How does a small protein hold on to a surface that is charged in one place and greasy in the next? That is the problem posed by this site on 5-formyltetrahydrofolate cyclo-ligase from Bacillaceae. A helix rich in lysine and arginine lies beside loops bearing aromatic rings and glycines. A binder has to cover the rings while supplying partners for any polar groups it takes out of water.

The target sequence is: MKRKKELRSLVKEKLNEMTEEEYMHNSKMIQEHLCSTVSWKNANTIAITISRGKEVDTYKIIKKAWQDGKNVVVPRTYPELSTMVFFKITDFNELENTYFQLKEPKENVCLPYECEKIDLIIVPGVAFDREGNRLGYGGGYYDRYLVNYLGQTCAIAFEKQLVTRVPVELFDIPVQMIITEDSVFKC

The starting design, a 94-residue minibinder, is: MSEEEKEEKFEYIKEKLEYYKRMIEEDEDVPIFDLLYILQQAIDLIKEGINEEDARELFELMFDIDPEKKDEYGDYMEAFEEALIELYREVMGQ

Backbone model:
């Protein structure tokens, strides 16, 4: 547990060192690398988060997906049920602030999307290692969701989010591919 | 919300806040979005109106959420702390 907290703090410090110009440039490079992959080109439906703070900018990736004619699904969490559901969005105005500026799809506007119909899930994390292991936000939502998911997974991350080794739990599910501003690699 | 529902929600929120406080004190990995959810539920309950003793108890629990951990989840905890201070001033008259 202490190691996970140390890694999160270390990565947060590294991310805070990026200037706004570096953040914008690196996010653009990550988008270009992601959109050049076979997994992206072949996907009719992608799952992705709404970025916040110093996370890789996902807004332009989402716009690109819509321009390419793809379905975009985004998560809503249900902490009382320990579950997560993806909902299809067609416009950012279908999002609402749920708590402390988290943006989630409006339940009364958006339709839930079936796990088996998602071709590519872009999995969030604080840090990643080169084996595809992820350090998340502590809830296990993606590891539980991915148990029954048979499609493609990847992560988008800044190089500063790559660490030598992420602590692994028994039921953690690694991503299959990682995209950074410098490279694309399979795990 | 009925007074009975408010009392049930108060006890649930208090129990969860005490649980997360113990996790933080024991240096356990806290699921940040679950914590933020309960913190928002506490704020919403206070805004709906509960007795002063219950409100004070929730404020004490929320203010006790460990600021030393905010480096780990900084941006999320900063938004919470700002909202909490503003609510405290509105409700407790400071």
């Amino acid at each position: 547990m202490k190691r996970k907290k140390e890694l999160r703090s270390l990565v947060k410090e590294k991310l805070n060192e990026m200037t706004e110009e570096e953040y914008m440039h690196n996010s653009k490079m990550i988008q270009e690398h992601l959109c050049s992959t076979v997994s992206w080109k072949n996907a009719n439906t992608i799952a992705i988060t709404i970025s916040r703070g110093k996370e890789v900018d996902t807004y332009k990736i989402i716009k690109k997906a819509w321009q390419d004619g793809k379905n975009v699904v985004v998560p809503r969490t249900y902490p009382e049920l320990s579950t997560m559901v993806f909902f299809k969005i067609t416009d950012f105005n279908e999002l609402e602030n749920t708590y402390f500026q988290l943006k989630e799809p409006k339940e009364n506007v958006c339709l839930p999307y079936e796990c088996e119909k998602i071709d590519l899930i872009i999995v969030p994390g604080v840090a990643f290692d080169r084996e595809g292991n992820r350090l998340g936000y502590g809830g296990g939502y993606y590891d539980r969701y991915l148990v029954n998911y048979l499609g493609q997974t990847c992560a988008i991350a800044f190089e500063k989010q790559l660490v030598t080794r992420v602590p692994v739990e028994l039921f953690d599910i690694p991503v299959q591919m990682i995209i950074t501003e410098d490279s694309v690699f399979k795990c | 919300m009925s007074e009975e529902e408010k009392e049930e929600k108060f006890e649930y929120i208090k129990e969860k806040l005490e649980y997360y406080k113990r996790m933080i004190e024991e240096d356990e990995d806290v699921p940040i979005f679950d914590l933020l959810y309960i913190l928002q539920q506490a704020i919403d309950l206070i805004k709906e109106g509960i007795n002063e003793e219950d409100a004070r108890e929730l404020f004490e629990l929320m203010f006790d959420i460990d600021p030393e951990k905010k480096d780990e989840y900084g941006d999320y905890m900063e938004a919470f702390e700002e909202a909490l201070i503003e609510l405290y001033r509105e409700v407790m008259g400071q």

All structures and binding effects here are computed estimates, and none has been tested by experiment. Each mutant is built on the best design so far, the current lead, and compared with it.

## Asp29 to Tyr

Would you expect Asp29 to Tyr to push the binder's affinity up or down? Down, the prediction says. Asp29 sits in a binder loop and forms a salt bridge with the target's Arg8. Tyrosine trades that compact negative charge for a bulky neutral ring, and the mutant has no reliable modelled pose. Losing the charge pairing is a plausible cause.

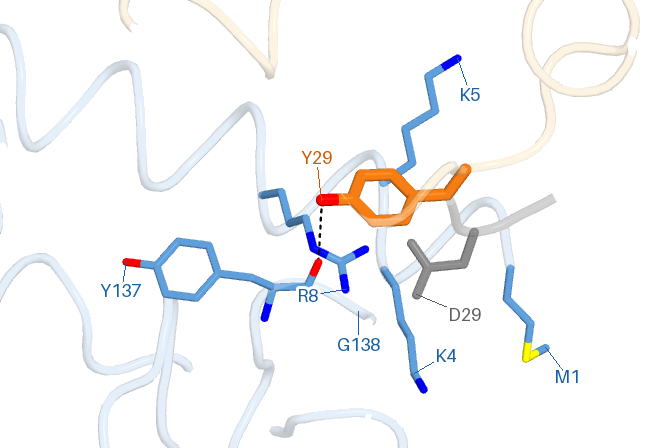
Asp29 to Tyr near the target's Lys4, Lys5 and Arg8, with the old side chain in gray, the new one in orange and target residues in blue. Here and below, any dashes link polar atoms that lie close in one sampled model; the description keeps to bonds found in a majority of the models.

## Glu72 to Trp

Is complex formation favoured or disfavoured by Glu72 to Trp? Neither; it is predicted to be about the same. Glu72, in the binder's third helix, lies against the target's Lys5 and Arg8 and pairs its charge with the arginine. Tryptophan gives up the salt bridge but spreads across Arg8, Val11, Lys12, Leu15, Val126 and Tyr137.

Elsewhere, the binder's Phe33 exchanges the target's Leu102 for Arg52, while its Leu39 and Gln40 slip off the target's Phe100. Gains and losses may simply cancel.

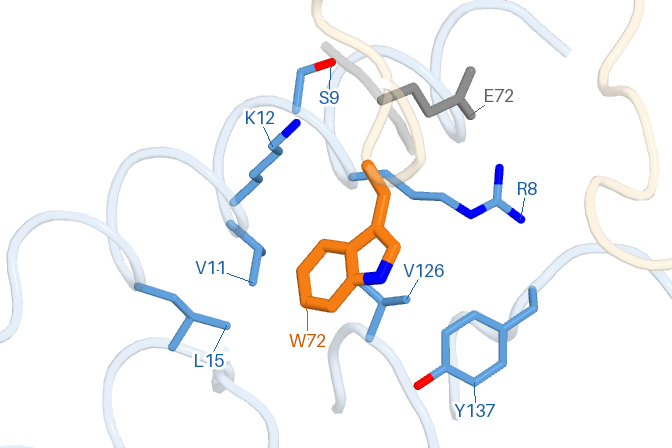
Glu72 to Trp among the target's Arg8, Val11, Lys12, Leu15, Val126 and Tyr137.

## Asp29 to Ala, Glu72 to Asp, Ala83 to Glu

Does combining Asp29 to Ala, Glu72 to Asp and Ala83 to Glu reduce affinity? Yes, predicted affinity falls steeply, and the binder cannot be placed with confidence. Of the acids that pair with the target's Arg8, one is removed and the other shortened. Meanwhile a charge replaces Ala83, which grazes the target's Phe100 from the fourth helix. Any of these could contribute.

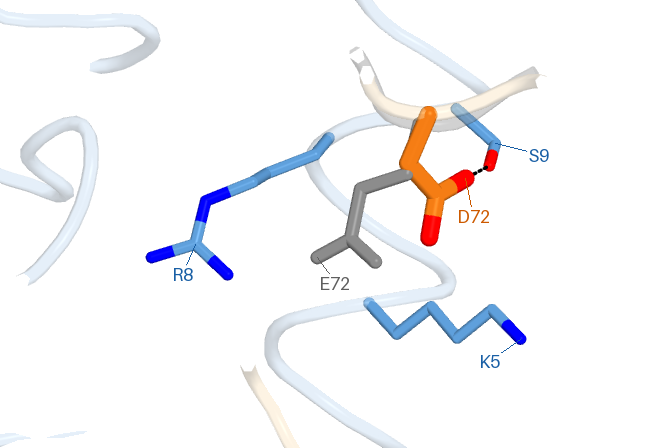
Glu72 to Asp beside the target's Lys5, Arg8 and Ser9.

## Asp29 to Ser

What would you predict for target engagement after Asp29 to Ser? Probably weaker engagement. Serine still reaches the target's Arg8 in the model, but with a neutral hydrogen bond in place of the salt bridge. Since small, large and polar neutral replacements all appear in poorer mutants, the negative charge itself seems to matter here.

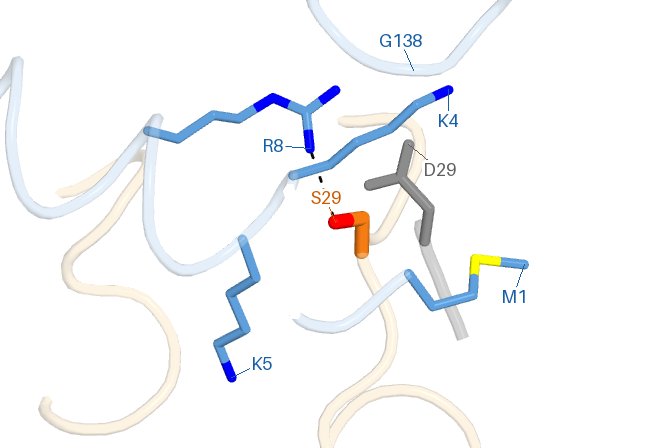
Asp29 to Ser near the target's Lys4, Lys5 and Arg8.

## Gln40 to Leu

Which way do you think Gln40 to Leu moves affinity? Sharply down, according to the model, which finds no dependable pose. Gln40, in the binder's second helix, rests on the target's Tyr99 and Phe100. Leucine looks like a natural partner for those rings, but it branches earlier and lacks the amide. Glutamine's shape or polar tip may be needed, though the contacts don't settle which.

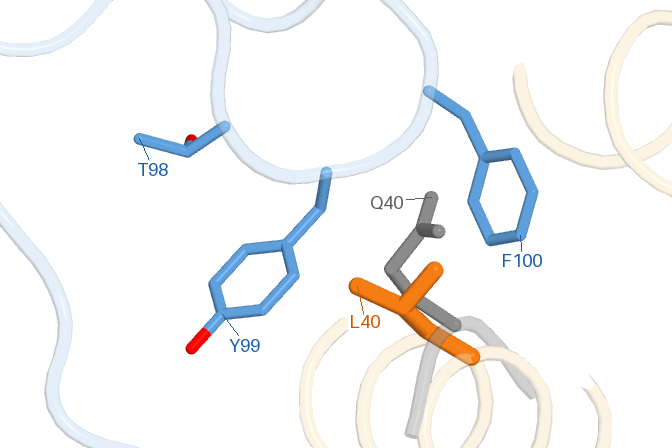
Gln40 to Leu beside the target's Thr98, Tyr99 and Phe100.

## Glu28 to Lys

Does Glu28 to Lys favour or disfavour the complex? Neither, as far as the prediction can tell. This binder loop residue only brushes the target's Met1, and lysine finds no lasting partner. Even a charge reversal next door to Asp29 passes quietly, probably because the side chain is so little involved.

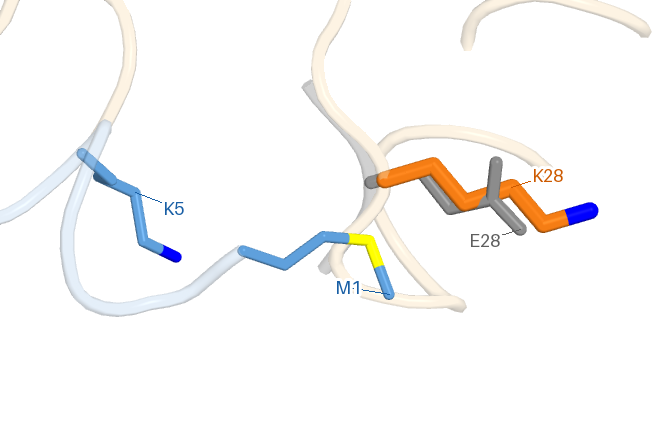
Glu28 to Lys near the target's Met1 and Lys5.

## Ile43 to Phe

Does Ile43 to Phe reduce the binder's affinity? No, predicted affinity increases. Both side chains meet the target's Phe100 from the second helix, but an aromatic ring offers a broader face, which plausibly fits it better.

Distant contacts shift too. The binder's Tyr73 gains a hydrogen bond to the backbone of the target's Tyr137, and its Asp75 settles against Gly53 and bonds to the backbone of Lys54. The binder's Asp27 loses its salt bridge to Lys5. The benefit may therefore extend beyond the ring. This mutant becomes the current lead.

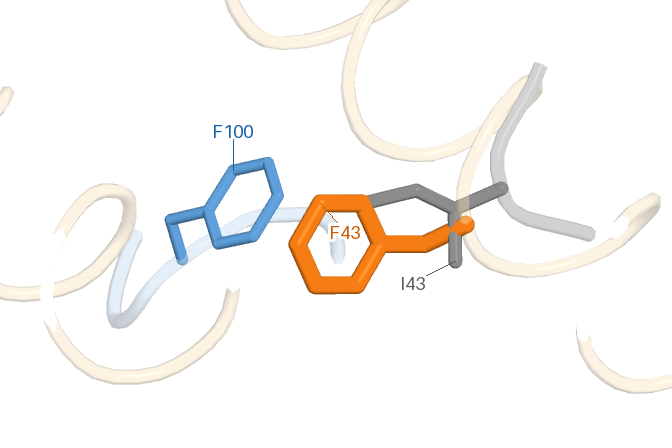
Ile43 to Phe next to the target's Phe100.

## Tyr20 to Phe, Lys69 to Met, Glu72 to Gln

What happens to engagement with Tyr20 to Phe, Lys69 to Met and Glu72 to Gln together? It is predicted to strengthen. Binder positions 20 and 69, in the first and third helices, have no sustained target contact before or after. Gln72 still lies against the target's Lys5 and Arg8, with a hydrogen bond to Arg8 replacing the salt bridge, and the binder's Pro31 leaves the target's Gly139.

These contacts don't explain the gain, and no single mutation can claim it. All three join the current lead.

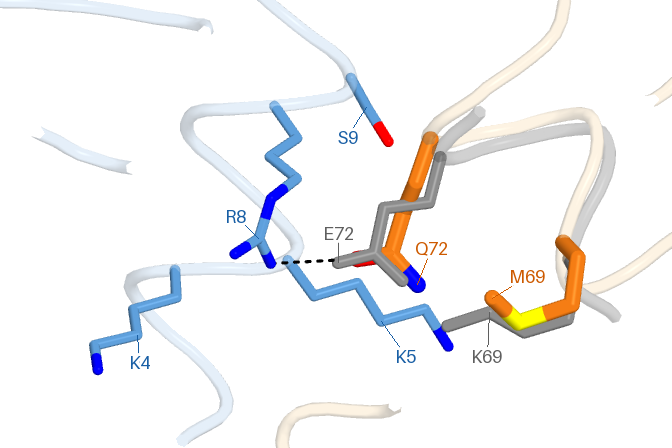
Glu72 to Gln and Lys69 to Met, with the target's Lys4, Lys5, Arg8 and Ser9.

## Tyr76 to Phe

In your view, does Tyr76 to Phe raise or lower affinity? It lowers it, in the model. From the fourth helix, Tyr76 touches the target's Arg52, Glu55 and Tyr137, and its hydroxyl hydrogen-bonds to Glu55. Phenylalanine stays against Arg52 and Tyr137 but loses Glu55, and the binder's Asp75 drops its backbone hydrogen bond to Arg52. The hydroxyl seems to help secure this edge of the interface.

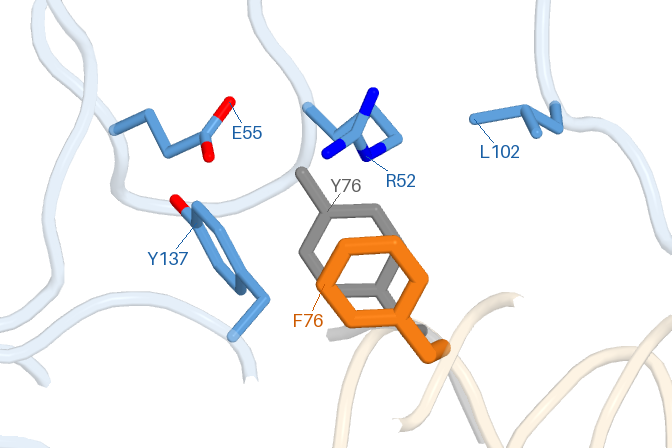
Tyr76 to Phe among the target's Arg52, Glu55, Leu102 and Tyr137.

## Phe33, Leu36 and Gly74 to Ala

Is the complex favoured or disfavoured when Phe33, Leu36 and Gly74 all change to Ala? Strongly disfavoured in the prediction, with no convincing pose. In the second helix, Phe33 covers the target's Leu102 and Tyr137, while Leu36 covers Tyr99 and Phe100. Alanine probably leaves hollows there. However, Gly74, which skims the target's Lys12 from the fourth helix, changes too, so the blame cannot be divided.

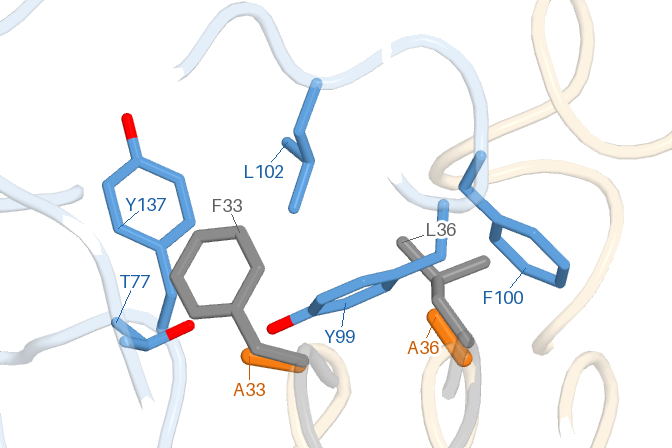
Phe33 to Ala and Leu36 to Ala, with the target's Tyr99, Phe100, Leu102 and Tyr137.

## Glu7 to Gln

Does Glu7 to Gln cost any affinity? No, predicted affinity holds steady. Neither side chain keeps contact with the target from this spot in the first helix, so neutralising it has little to disturb.

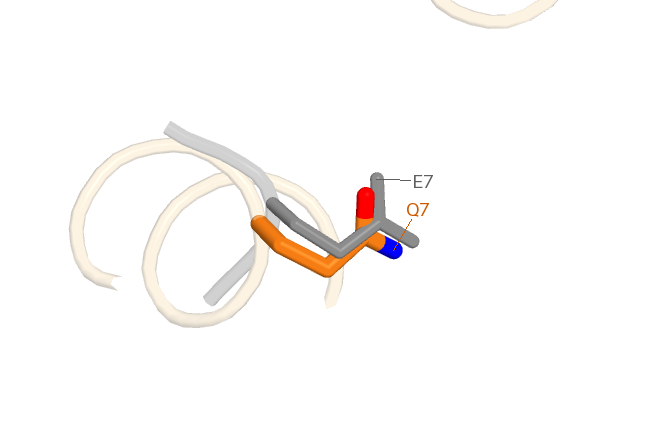
Glu7 to Gln, with no target residue near enough to draw.

## Ile32 to Val, Asp71 to Arg, Gln72 to Glu

How would you expect engagement to respond to Ile32 to Val, Asp71 to Arg and Gln72 to Glu? Probably no change. Val32, in the second helix, keeps both the packing and the backbone-to-backbone hydrogen bond with the target's Tyr137. Arg71, in the third, keeps a backbone hydrogen bond to the target's Ser9, and Glu72 restores the salt bridge with Arg8. Unless opposing effects cancel, position 72 is about equally comfortable with an acid or an amide.

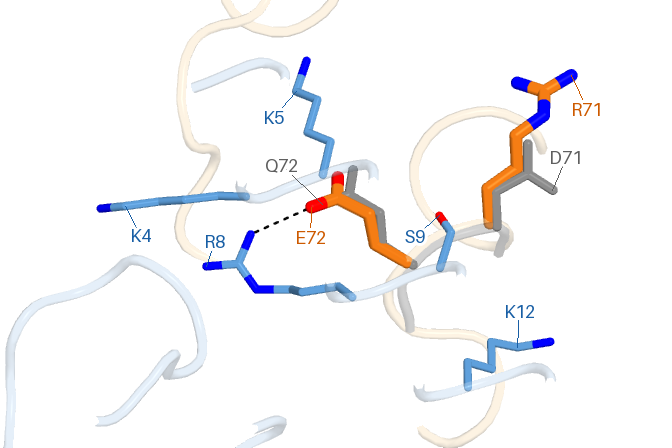
Gln72 to Glu and Asp71 to Arg near the target's Lys5, Arg8, Ser9 and Lys12.

## Asp71 to Gly

Would you say Asp71 to Gly sends affinity up or down? Neither direction, the model suggests. The hydrogen bond to the target's Ser9 comes from the binder's backbone and survives removal of the side chain. That may be why both glycine and arginine are tolerated here.

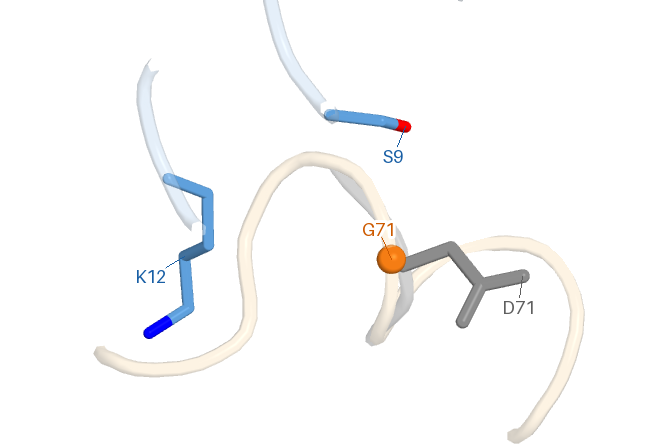
Asp71 to Gly near the target's Ser9 and Lys12.

## Tyr37 to Leu, Gln40 to Ile, Gln72 to His

Do Tyr37 to Leu, Gln40 to Ile and Gln72 to His together help or hinder complex formation? They are predicted to hinder it severely, leaving the binder's position uncertain. Tyr37, in the second helix, lies against the target's Pro79, Glu80 and Tyr99 and hydrogen-bonds to Glu80, a bond leucine cannot make. Gln40 again becomes a branched hydrocarbon beside Tyr99 and Phe100, and histidine alters a partner of Arg8. The earlier Gln40 mutant makes that position a suspect, without clearing the others.

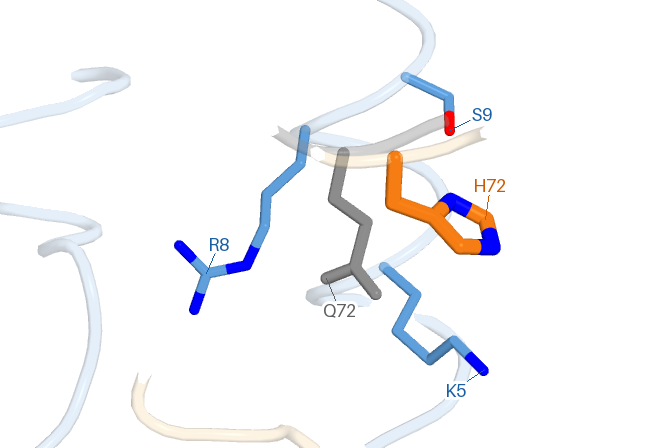
Gln72 to His beside the target's Lys5, Arg8 and Ser9.

## Ile32 to Leu

Does Ile32 to Leu weaken binding? No, the model has affinity rising. Leucine retains the packing and backbone hydrogen bond with the target's Tyr137, while the binder's Leu36 loses touch with the target's Phe100. The contacts offer no clear explanation. Leucine branches further from the backbone than isoleucine or valine, which may suit the helix or the neighbouring ring better. This mutant becomes the current lead.

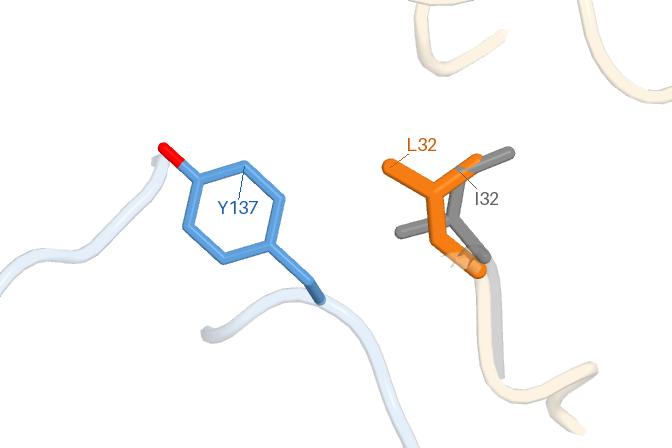
Ile32 to Leu against the target's Tyr137.

## Ala79 to Gly

What is the likely consequence of Ala79 to Gly for engagement? Weaker engagement is predicted. Alanine's methyl group, on the fourth helix, nestles against the target's Phe100 and Gln101, and glycine keeps neither contact. It may also loosen the helix. The binder's Asp27 regains its salt bridge to Lys5 and its Gln40 bonds to the backbone of Phe100, but apparently that is not enough.

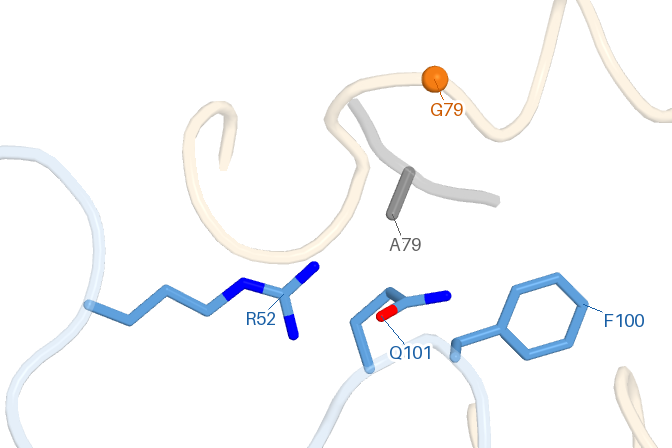
Ala79 to Gly near the target's Arg52, Phe100 and Gln101.

## Asp27 to Glu

Do you expect Asp27 to Glu to lift or lower affinity? Neither, by the prediction. In the current lead, this loop residue only grazes the target's Met1 and Lys5. The longer glutamate touches Lys2 instead, a peripheral contact that seems to add little.

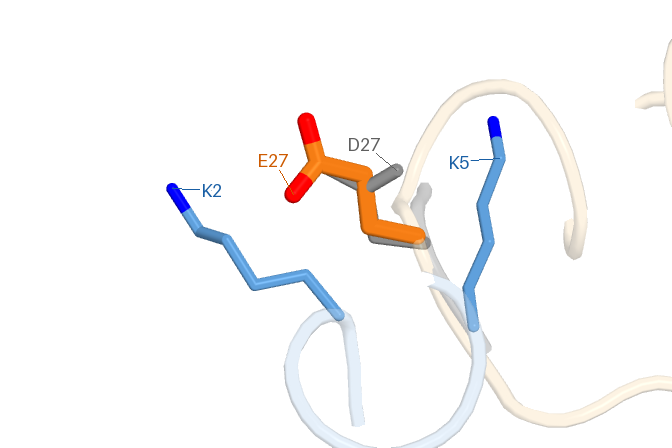
Asp27 to Glu near the target's Lys2 and Lys5.

## Glu28 to Asn

Is complex formation helped or harmed by Glu28 to Asn? Neither; it looks unaffected in the model. Glutamate skims the target's Met1, and asparagine skims Met1 and Lys5. Negative, positive and neutral side chains all fare alike at this loop position.

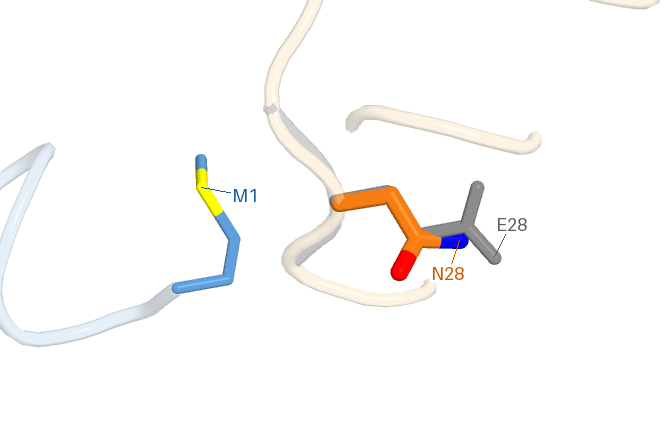
Glu28 to Asn near the target's Met1.

## What the target wants

The best design overall carries Tyr20 to Phe, Ile32 to Leu, Ile43 to Phe, Lys69 to Met and Glu72 to Gln. It is predicted to bind far better than the starting design, with a confidently modelled interface.

Its sequence is: MSEEEKEEKFEYIKEKLEYFKRMIEEDEDVPLFDLLYILQQAFDLIKEGINEEDARELFELMFDIDPEMKDQYGDYMEAFEEALIELYREVMGQ

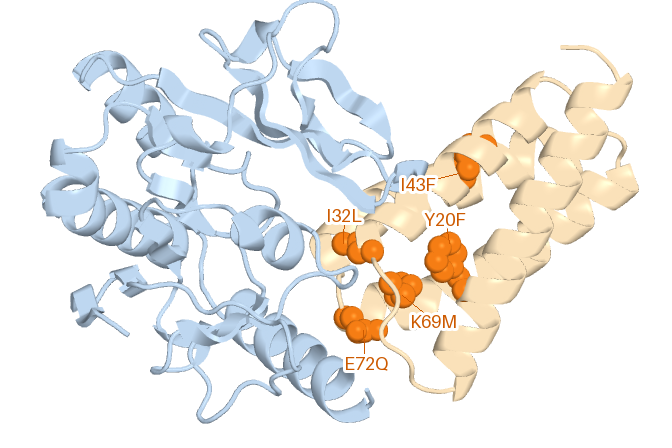
The final complex, with the target in pale blue, the binder in pale orange and side chains that differ from the start as orange spheres.

The predictions favour close packing around the target's aromatic residues. The binder's Leu32 and Phe33 cover Tyr137, its Leu36 and Tyr37 meet Tyr99, and its Leu39, Gln40, Phe43, Ala79, Phe80 and Ala83 surround Phe100. Leucine is preferred at 32, an aromatic ring at 43, and a methyl group over glycine at 79.

They also favour specific polar partners: an acid at binder position 29 for the target's Arg8 and Lys4, and a tyrosine hydroxyl at 76 for Glu55. The binder's Asp34 and Tyr37 add hydrogen bonds to Tyr141 and Glu80, though neither is tested alone. Position 72 accepts glutamine, glutamate or even tryptophan beside Arg8, and positions 7, 27, 28 and 71 tolerate the changes tried.

The models argue against neutralising Asp29, stripping the hydroxyl from Tyr76, shrinking the hydrophobic side chains at the centre, or making Gln40 a branched hydrocarbon just because it faces aromatic rings.